Fitting a nanobody to a DUF1330 protein

A histidine sits in a loop of this target, a DUF1330 domain-containing protein from the Terrabacteria group, among acidic side chains and a proline. That loop lay within the site covered by a 120-residue nanobody.

Target sequence: MSAYVIGLIDVHDPEGYPTYSQQVPATLEPYGGQFLVRGGQPEALEGEAPGRVVVIAFPSAEQARAWYESEGYKRIRPLRQQMATGQLVLVRGVDTPS

Starting nanobody: QGQLVESGGGLVQPGGSLRLSCADAGDLFSRNAMAWYRQAPGKERELVARISKLGKTKYADFVKGRFTISRDNAKSTLYLQMNSLKPEDTAMYYCARIELGYGDYVKKYWGQGTRVTVSA

Predicted structure:
Amino acid sequence: MSAYVIGLIDVHDPEGYPTYSQQVPATLEPYGGQFLVRGGQPEALEGEAPGRVVVIAFPSAEQARAWYESEGYKRIRPLRQQMATGQLVLVRGVDTPS
Amino acid sequence: QGQLVESGGGLVQPGGSLRLSCADAGDLFSRNAMAWYRQAPGKERELVARISKLGKTKYADFVKGRFTISRDNAKSTLYLQMNSLKPEDTAMYYCARIELGYGDYVKKYWGQGTRVTVSA
Repeated sequence: MSAYVIGLIDVHDPEGYPTYSQQVPATLEPYGGQFLVRGGQPEALEGEAPGRVVVIAFPSAEQARAWYESEGYKRIRPLRQQMATGQLVLVRGVDTPS
Repeated sequence: QGQLVESGGGLVQPGGSLRLSCADAGDLFSRNAMAWYRQAPGKERELVARISKLGKTKYADFVKGRFTISRDNAKSTLYLQMNSLKPEDTAMYYCARIELGYGDYVKKYWGQGTRVTVSA
């Protein structure tokens, strides 16, 4: 797995948030996205931790971008933005030859 | 996980003020949204105010402008400053910690409540 979407999320409507978050896995499937962390109960080792962390692994950055811009994800994205704030970033992993 | 303990309720005249506090004995306070709910006799429990981990607030329409929710994450304490109190604010007030559990299911953890009575 060589690319990741990492979310640092402050959920301000936690009672409504599952209406968004429970739909996300179906949007990931066509793009090979897989949750490695979903919520994660973050613990601050330094500074302030977000309330929720997500890490989604993708086969490539191109697939992660395609997922983010997909019609399936765009349909539910406004729900997340209405109920939470935060950062979503796309990063490349460290691939180790073996 | 920890026990939520409310305090600061009491009897007050209309127009008066009270400050409610909620202490969380566990370490989950700073990771989660916190809220105040209230329940008047014979009515369902209703949201008063909610505050996210990072301080974003939401107020029910009936209390907006009169009450202020705040949190001190270092002290694991939630506050509700209630001003311009009216008889209809009479209720048991409950602190809640609202968690998104594993699998994104909502879990709410409640205190025992503190009574607020507003009467002439």

Every structure and binding effect described here was computed, not measured. Residues are numbered sequentially along each chain, without an antibody scheme. A script made replacements in the nanobody, and each variant was built on and compared with the running best, initially the starting design.

The first variant was Leu100Trp + Asp104Tyr, in the binder's CDR3 loop. Leu100 had rested against target Val11, Pro14, Tyr17 and Pro18, while Asp104 hydrogen-bonded to target Ser21 and formed salt bridges with Arg38 and Arg52. The bottom line was much poorer predicted binding. No reliable pose emerged, but losing the acid beside those arginines may have hurt.

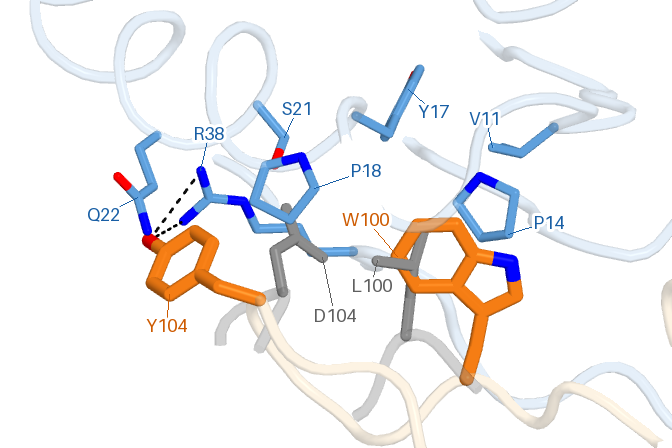
Leu100Trp + Asp104Tyr, with old side chains gray, new ones orange, and target residues including Pro14, Tyr17 and Arg38 blue. Dashes in these pictures mark polar contacts in a single prediction; the text counts only contacts that most of the models share.

Arg50Leu + Lys56Asn changed CDR2, where Arg50 had bonded to the backbone of target His12 and touched Asp13, and Lys56 had leaned on His12. For this variant, predicted binding deteriorated. Its placement was uncertain, though removing positive charge near an acidic loop was a plausible cost.

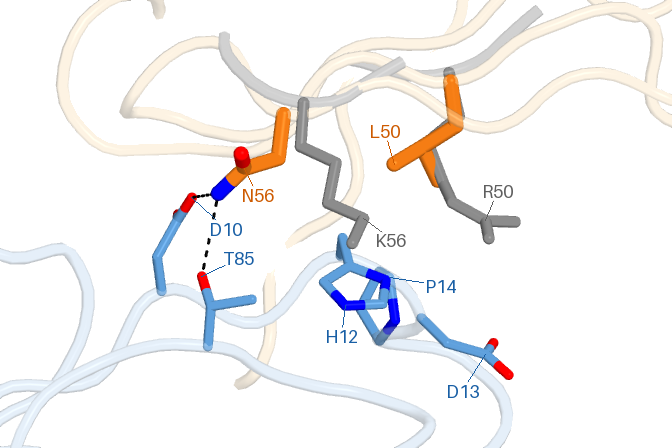
Arg50Leu + Lys56Asn near target Asp10, His12 and Asp13.

Ser52His + Leu100Tyr + Val106Leu enlarged Leu100 along with Ser52, which had bonded to target Asp10 beside His12, and Val106, which had met target Glu15 and Pro18. My read of the prediction was a large loss in affinity. Crowding was a possible cause, without a trustworthy pose to confirm it.

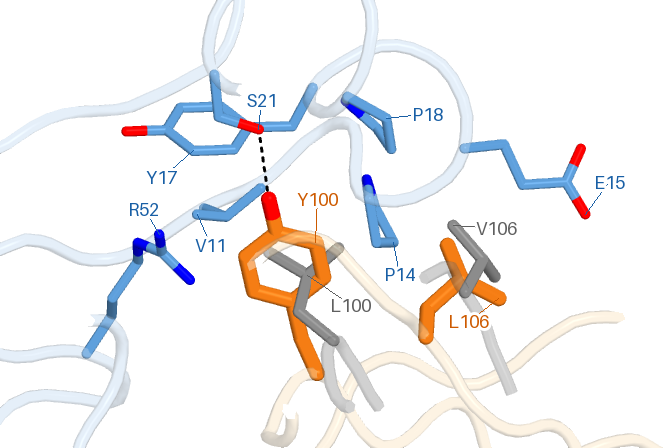
Leu100Tyr + Val106Leu near target Val11, Pro14, Glu15 and Pro18.

Arg31Tyr + Leu54Val + Asp104Gly spanned all three binding loops. Arg31 had grazed the target around Gln41, Leu54 had covered target Asp10, and Asp104 had paired with the target's arginines. The combination was predicted to weaken binding. The geometry was unresolved, but glycine could not have kept those salt bridges.

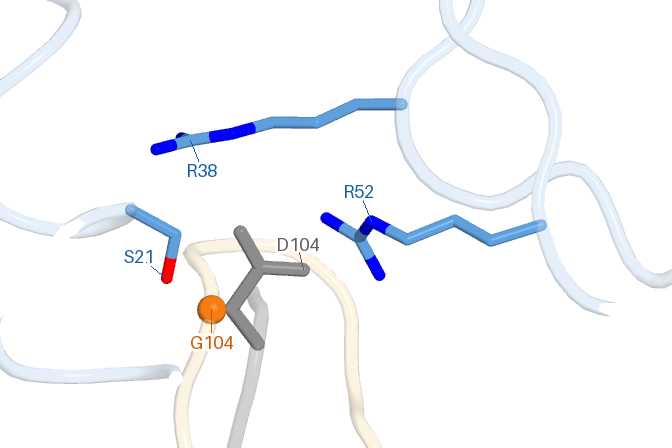
Asp104Gly beside target Ser21, Arg38 and Arg52.

Arg50Lys + Leu54Tyr + Val106Ile altered residues that had touched target His12, Asp10 and Pro18, respectively. In our computational screen, it was predicted to weaken binding greatly. No convincing complex formed, so the cause stayed open, although keeping a positive charge at position 50 did not protect this combination.

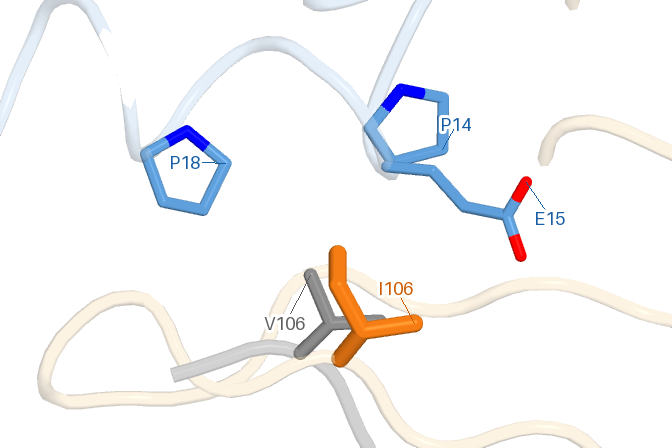
Val106Ile beside target Pro14, Glu15 and Pro18.

Arg50His + Lys108His replaced the arginine on target His12's backbone and the CDR3 lysine paired with target Glu15. The upshot was far poorer predicted binding. The new contacts could not be read, but histidine, shorter and mostly neutral, probably filled neither role.

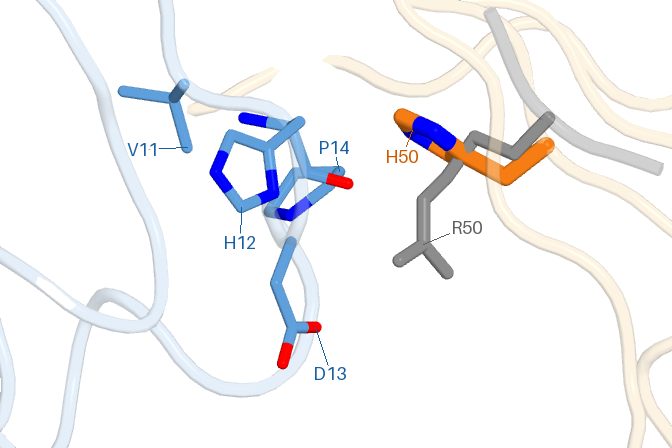
Arg50His beside target His12, Asp13 and Pro14.

Ser52Ile + Gly103Ile + Tyr105Arg changed the serine bonded to target Asp10 and two CDR3 residues that had only brushed target Gln22. For this variant, modelled binding deteriorated sharply, with no dependable pose. Like the earlier histidine, isoleucine lacked serine's small hydroxyl, which may have mattered at position 52.

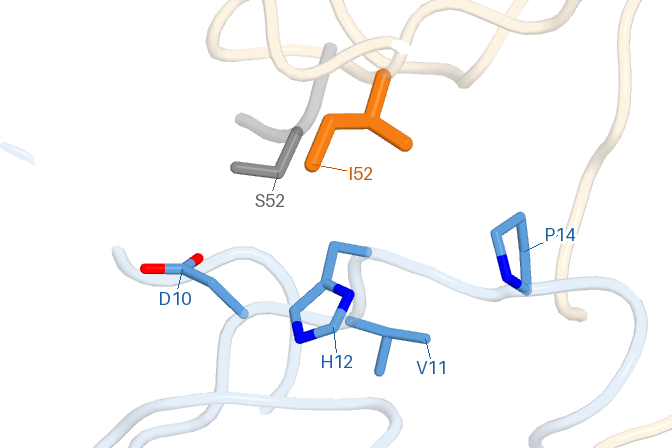
Ser52Ile beside target Asp10, Val11 and His12.

Next came Lys53Ser + Ile98Phe + Tyr105Glu. In CDR2, Lys53 had bonded through its backbone to target Asp10 and reached along Pro50 and Gly51 to the backbone of Ala49. In CDR3, Ile98 had touched target Pro14, while Tyr105 skimmed Gln22. My read was a large predicted gain in affinity, and this became the running best.

Ser53 kept the backbone bond and added hydrogen bonds to target Asp10 and the Gly51 backbone. Phe98 spread over target Pro14 and Glu15, and Glu105 found no lasting partner. Binder Arg31 settled against target Gln41 and Pro42, while Leu100 left target Tyr17 and Pro18 and Asp104 lost its Ser21 bond. A compact hydrogen-bond donor and a ring against proline both looked helpful, but neither was tested alone.

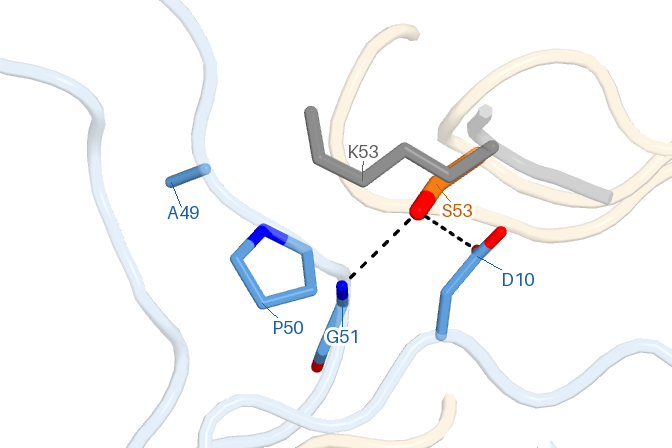
Lys53Ser among target Asp10, Ala49, Pro50 and Gly51.

Leu100Trp + Gly101Asp + Gly103Ser was built on that design, where Leu100 touched target Val11 and Pro14, and the glycines made backbone bonds to target Gly40, Gln41, Arg38 and Arg52. The verdict was roughly unchanged predicted binding, so the running best stayed. Trp100 reached target Val11, Tyr17 and Pro18, Ser103's backbone bonded to Gln22, and Asp101 held nothing steadily. Gains along the target's helix may have offset the lost backbone bonds.

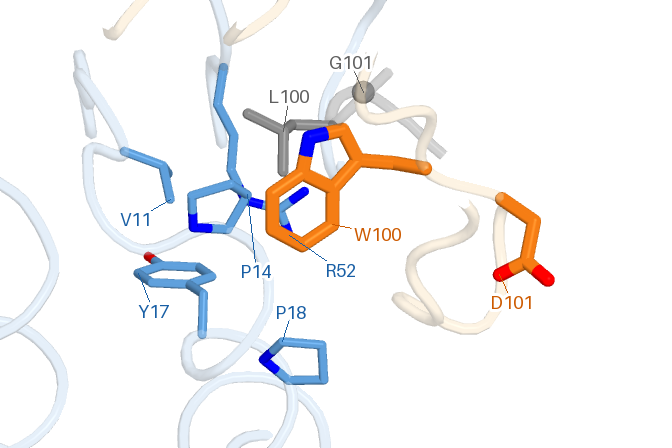
Leu100Trp + Gly101Asp near target Val11, Tyr17 and Pro18, with the old binder laid onto the new pose.

Gly101Ala + Asp104Pro changed the glycine bonded to target Gly40 and Gln41, and an aspartate that now lay against target Ser21, Gln22 and Arg38. For this variant, predicted binding persisted about unchanged, and it was not kept. Ala101 preserved the backbone bonds, while Pro104 touched target Arg38 and bonded through its backbone to Ser21. Asp104 had no salt bridge in this running best, perhaps making its charge dispensable here.

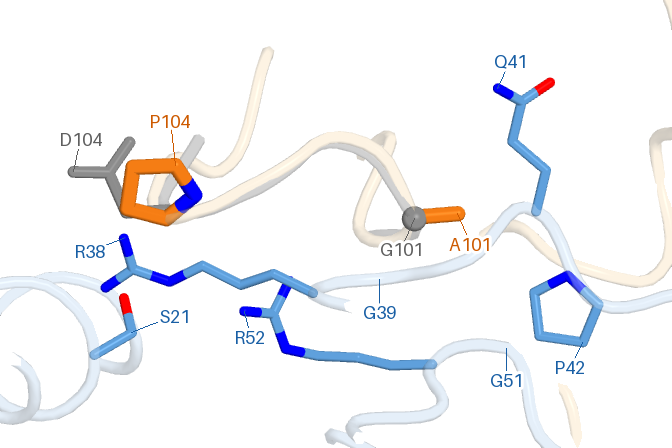
Gly101Ala + Asp104Pro near target Ser21, Arg38 and Gln41.

Arg31Ser + Ser52His + Tyr102Ser replaced the arginine and tyrosine lying against target Gln41, plus the serine bonded to target Asp10. I read the prediction as a large loss in affinity. No pose was reliable, though another setback involving position 52 suggested that it needed a small side chain.

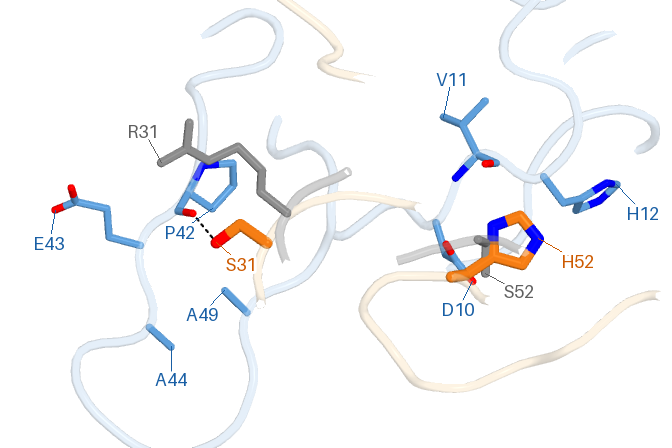
Arg31Ser + Ser52His near target Asp10, His12 and Pro42.

Gly101Tyr + Tyr102Gly swapped neighbors that had both bonded to target Gln41. The swap had essentially no effect on predicted binding and was set aside. Tyr101 made no persistent contact, but the binder's backbone at positions 102 to 104 bonded to target Arg52, Ser21 and Gln22. This stretch seemed able to trade one foothold for another.

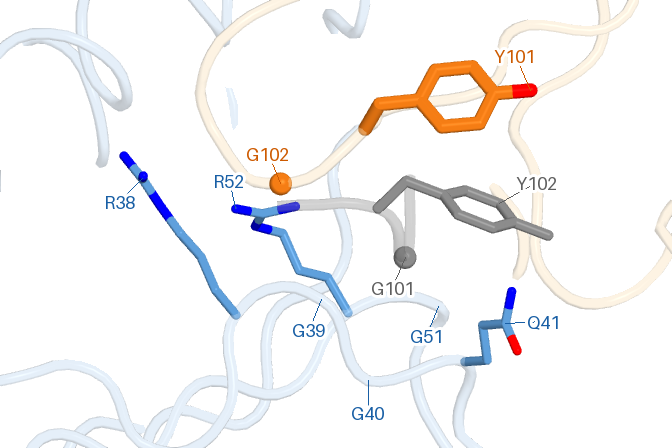
Gly101Tyr + Tyr102Gly near target Gly40, Gln41 and Arg52.

Leu54Lys + Lys56Arg returned to CDR2. Leu54 had nestled against target Asp10 and Pro50, its backbone bonded to Asp10, and Lys56 had touched target His12 and Thr85. Our screen predicted weaker binding. Lys54 gained a salt bridge to target Glu48 and Arg56 a hydrogen bond to His12, but these apparently did not repay the loss of position 54's backbone bond and Pro50 contact.

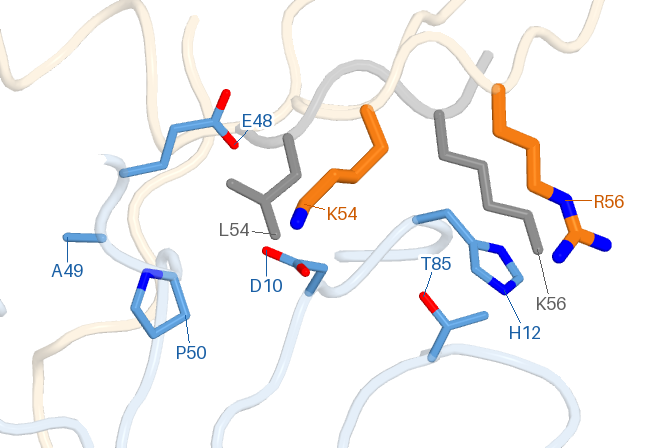
Leu54Lys + Lys56Arg near target Asp10, His12, Glu48 and Pro50.

Leu54Asn + Leu100Glu + Gly101Leu changed that same CDR2 leucine, the leucine on target Val11 and Pro14, and the glycine bonded to target Gly40 and Gln41. The bottom line was much poorer computed binding. Glu100 paired with target Arg52, and Leu101 had no stable partner. Asn54 still touched target Asp10 but lost the backbone bond and Pro50, while binder Ser53 released target Gly51, suggesting a loosened CDR2.

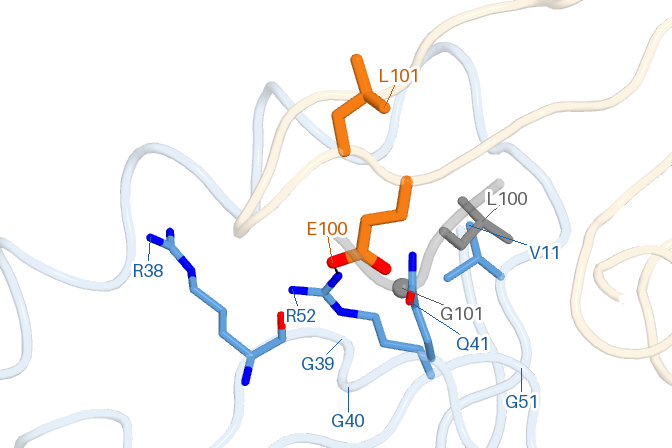
Leu100Glu + Gly101Leu near target Val11, Gly40, Gln41 and Arg52.

Leu54Ile + Phe98Ile + Tyr102Val altered the contacts with target Asp10 and Pro50, Pro14 and Glu15, and Gln41, respectively. For this variant, predicted binding fell steeply. Ile54 retained only target Asp10, Ile98 only Pro14, and Val102 nothing steady. Each new side chain branched close to the backbone and seemingly covered less of the target.

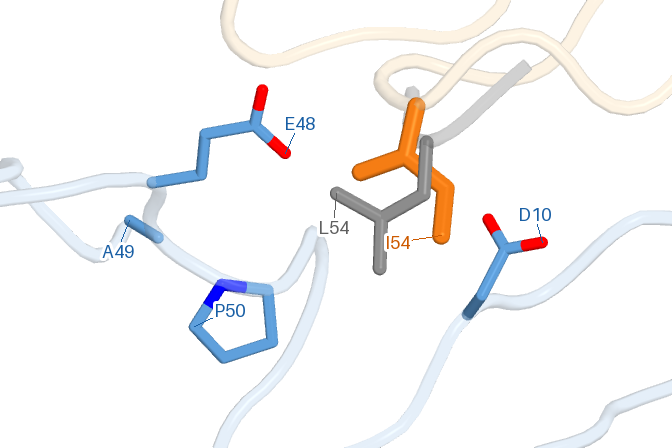
Leu54Ile beside target Asp10, Glu48 and Pro50.

Leu54Ile + Lys56Tyr changed the leucine on target Asp10 and Pro50 and the lysine on target His12 and Thr85. My read was a large predicted loss in affinity. Tyr56 touched only target Thr85, Ile54 again lacked the backbone bond and Pro50 contact, and binder Ser53 lost target Gly51. Leucine's shape, beyond its hydrophobicity, appeared to matter.

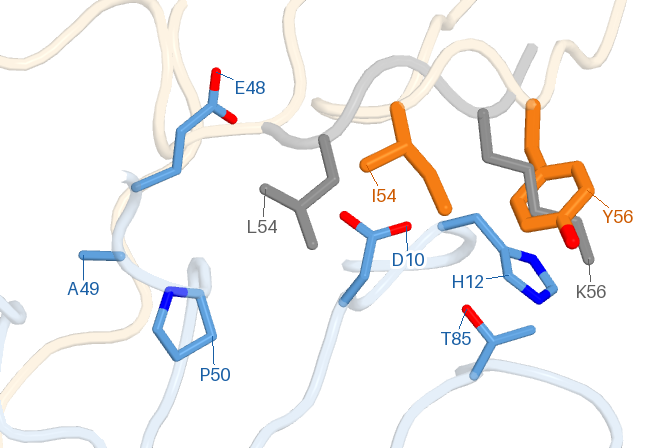
Leu54Ile + Lys56Tyr near target Asp10, His12, Pro50 and Thr85.

Leu28Gly + Lys56Tyr paired the same lysine replacement with one in CDR1, where Leu28 had lightly brushed target Pro42 and Glu43. The pair improved predicted binding and became the running best. Tyr56 lay against target His12 and Gly28 made no regular contact, while binder Arg31 and Arg50 gave up some contacts. Ring-on-ring packing may have helped, though the glycine's share was unknown. The contrast also pointed to Leu54Ile as the previous variant's likely problem.

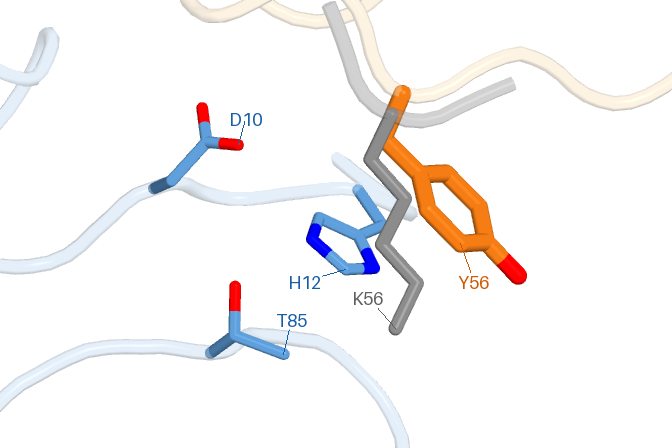
Lys56Tyr beside target Asp10, His12 and Thr85.

Leu100Glu + Gly101Leu was tried on this design, where Leu100 touched target Val11 and Pro14, and Gly101 only skirted target Arg38 and Gly39. In our screen, it was predicted to strengthen binding, and it was carried forward. Glu100 lay against target Arg52 in a salt bridge, Leu101 had no consistent contact, and binder Leu54 gained target Glu48. Charge pairing was the likeliest benefit. The same pair had fared badly alongside Leu54Asn, implicating that replacement, although the backgrounds also differed.

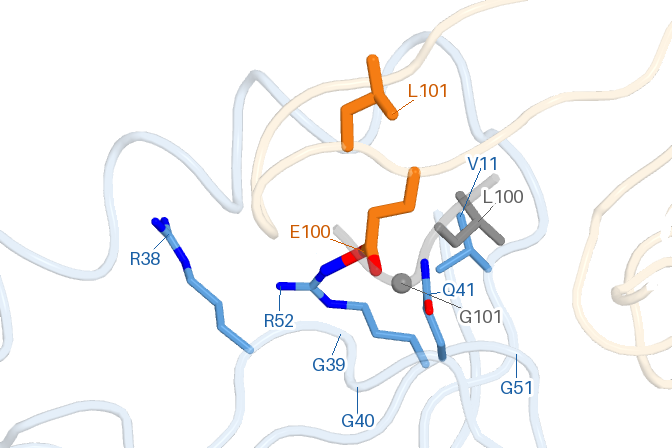
Leu100Glu + Gly101Leu near target Val11, Arg38, Gly39 and Arg52.

The overall best carried Leu28Gly + Lys53Ser + Lys56Tyr + Ile98Phe + Leu100Glu + Gly101Leu + Tyr105Glu. It had a confidently modelled interface and was predicted to bind far better than the start.

Final nanobody: QGQLVESGGGLVQPGGSLRLSCADAGDGFSRNAMAWYRQAPGKERELVARISSLGYTKYADFVKGRFTISRDNAKSTLYLQMNSLKPEDTAMYYCARFEELYGDEVKKYWGQGTRVTVSA

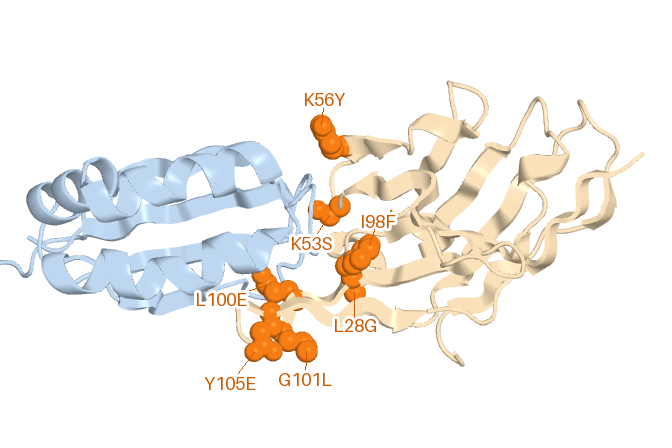
The whole final complex, with the target pale blue, the binder pale orange and side chains that differ from the start as orange spheres.

Against this target, the predictions favored a closely fitted CDR2 around target Asp10 and His12: small hydroxyls at binder positions 52 and 53, leucine at 54, arginine at 50 for the His12 backbone, and tyrosine at 56 provided Leu54 stayed. Target Pro14 and Pro18 suited nonpolar cover from binder Ala33, Phe98 and Val106. Around these sat complementary charges, with binder Lys108 meeting target Glu15 alongside a hydrogen bond from framework Tyr37, and binder Glu100 and Asp104 meeting target Arg52 and Arg38.

Binder positions 100 to 105 offered the most freedom once Ser53, Phe98 and Glu105 were present. Every variant that replaced binder Arg50, Ser52 or Leu54 had poorer predicted binding, though each included other changes. The predictions therefore favored keeping those residues, avoiding bulk at 52, and resisting even a swap as mild as isoleucine at 54.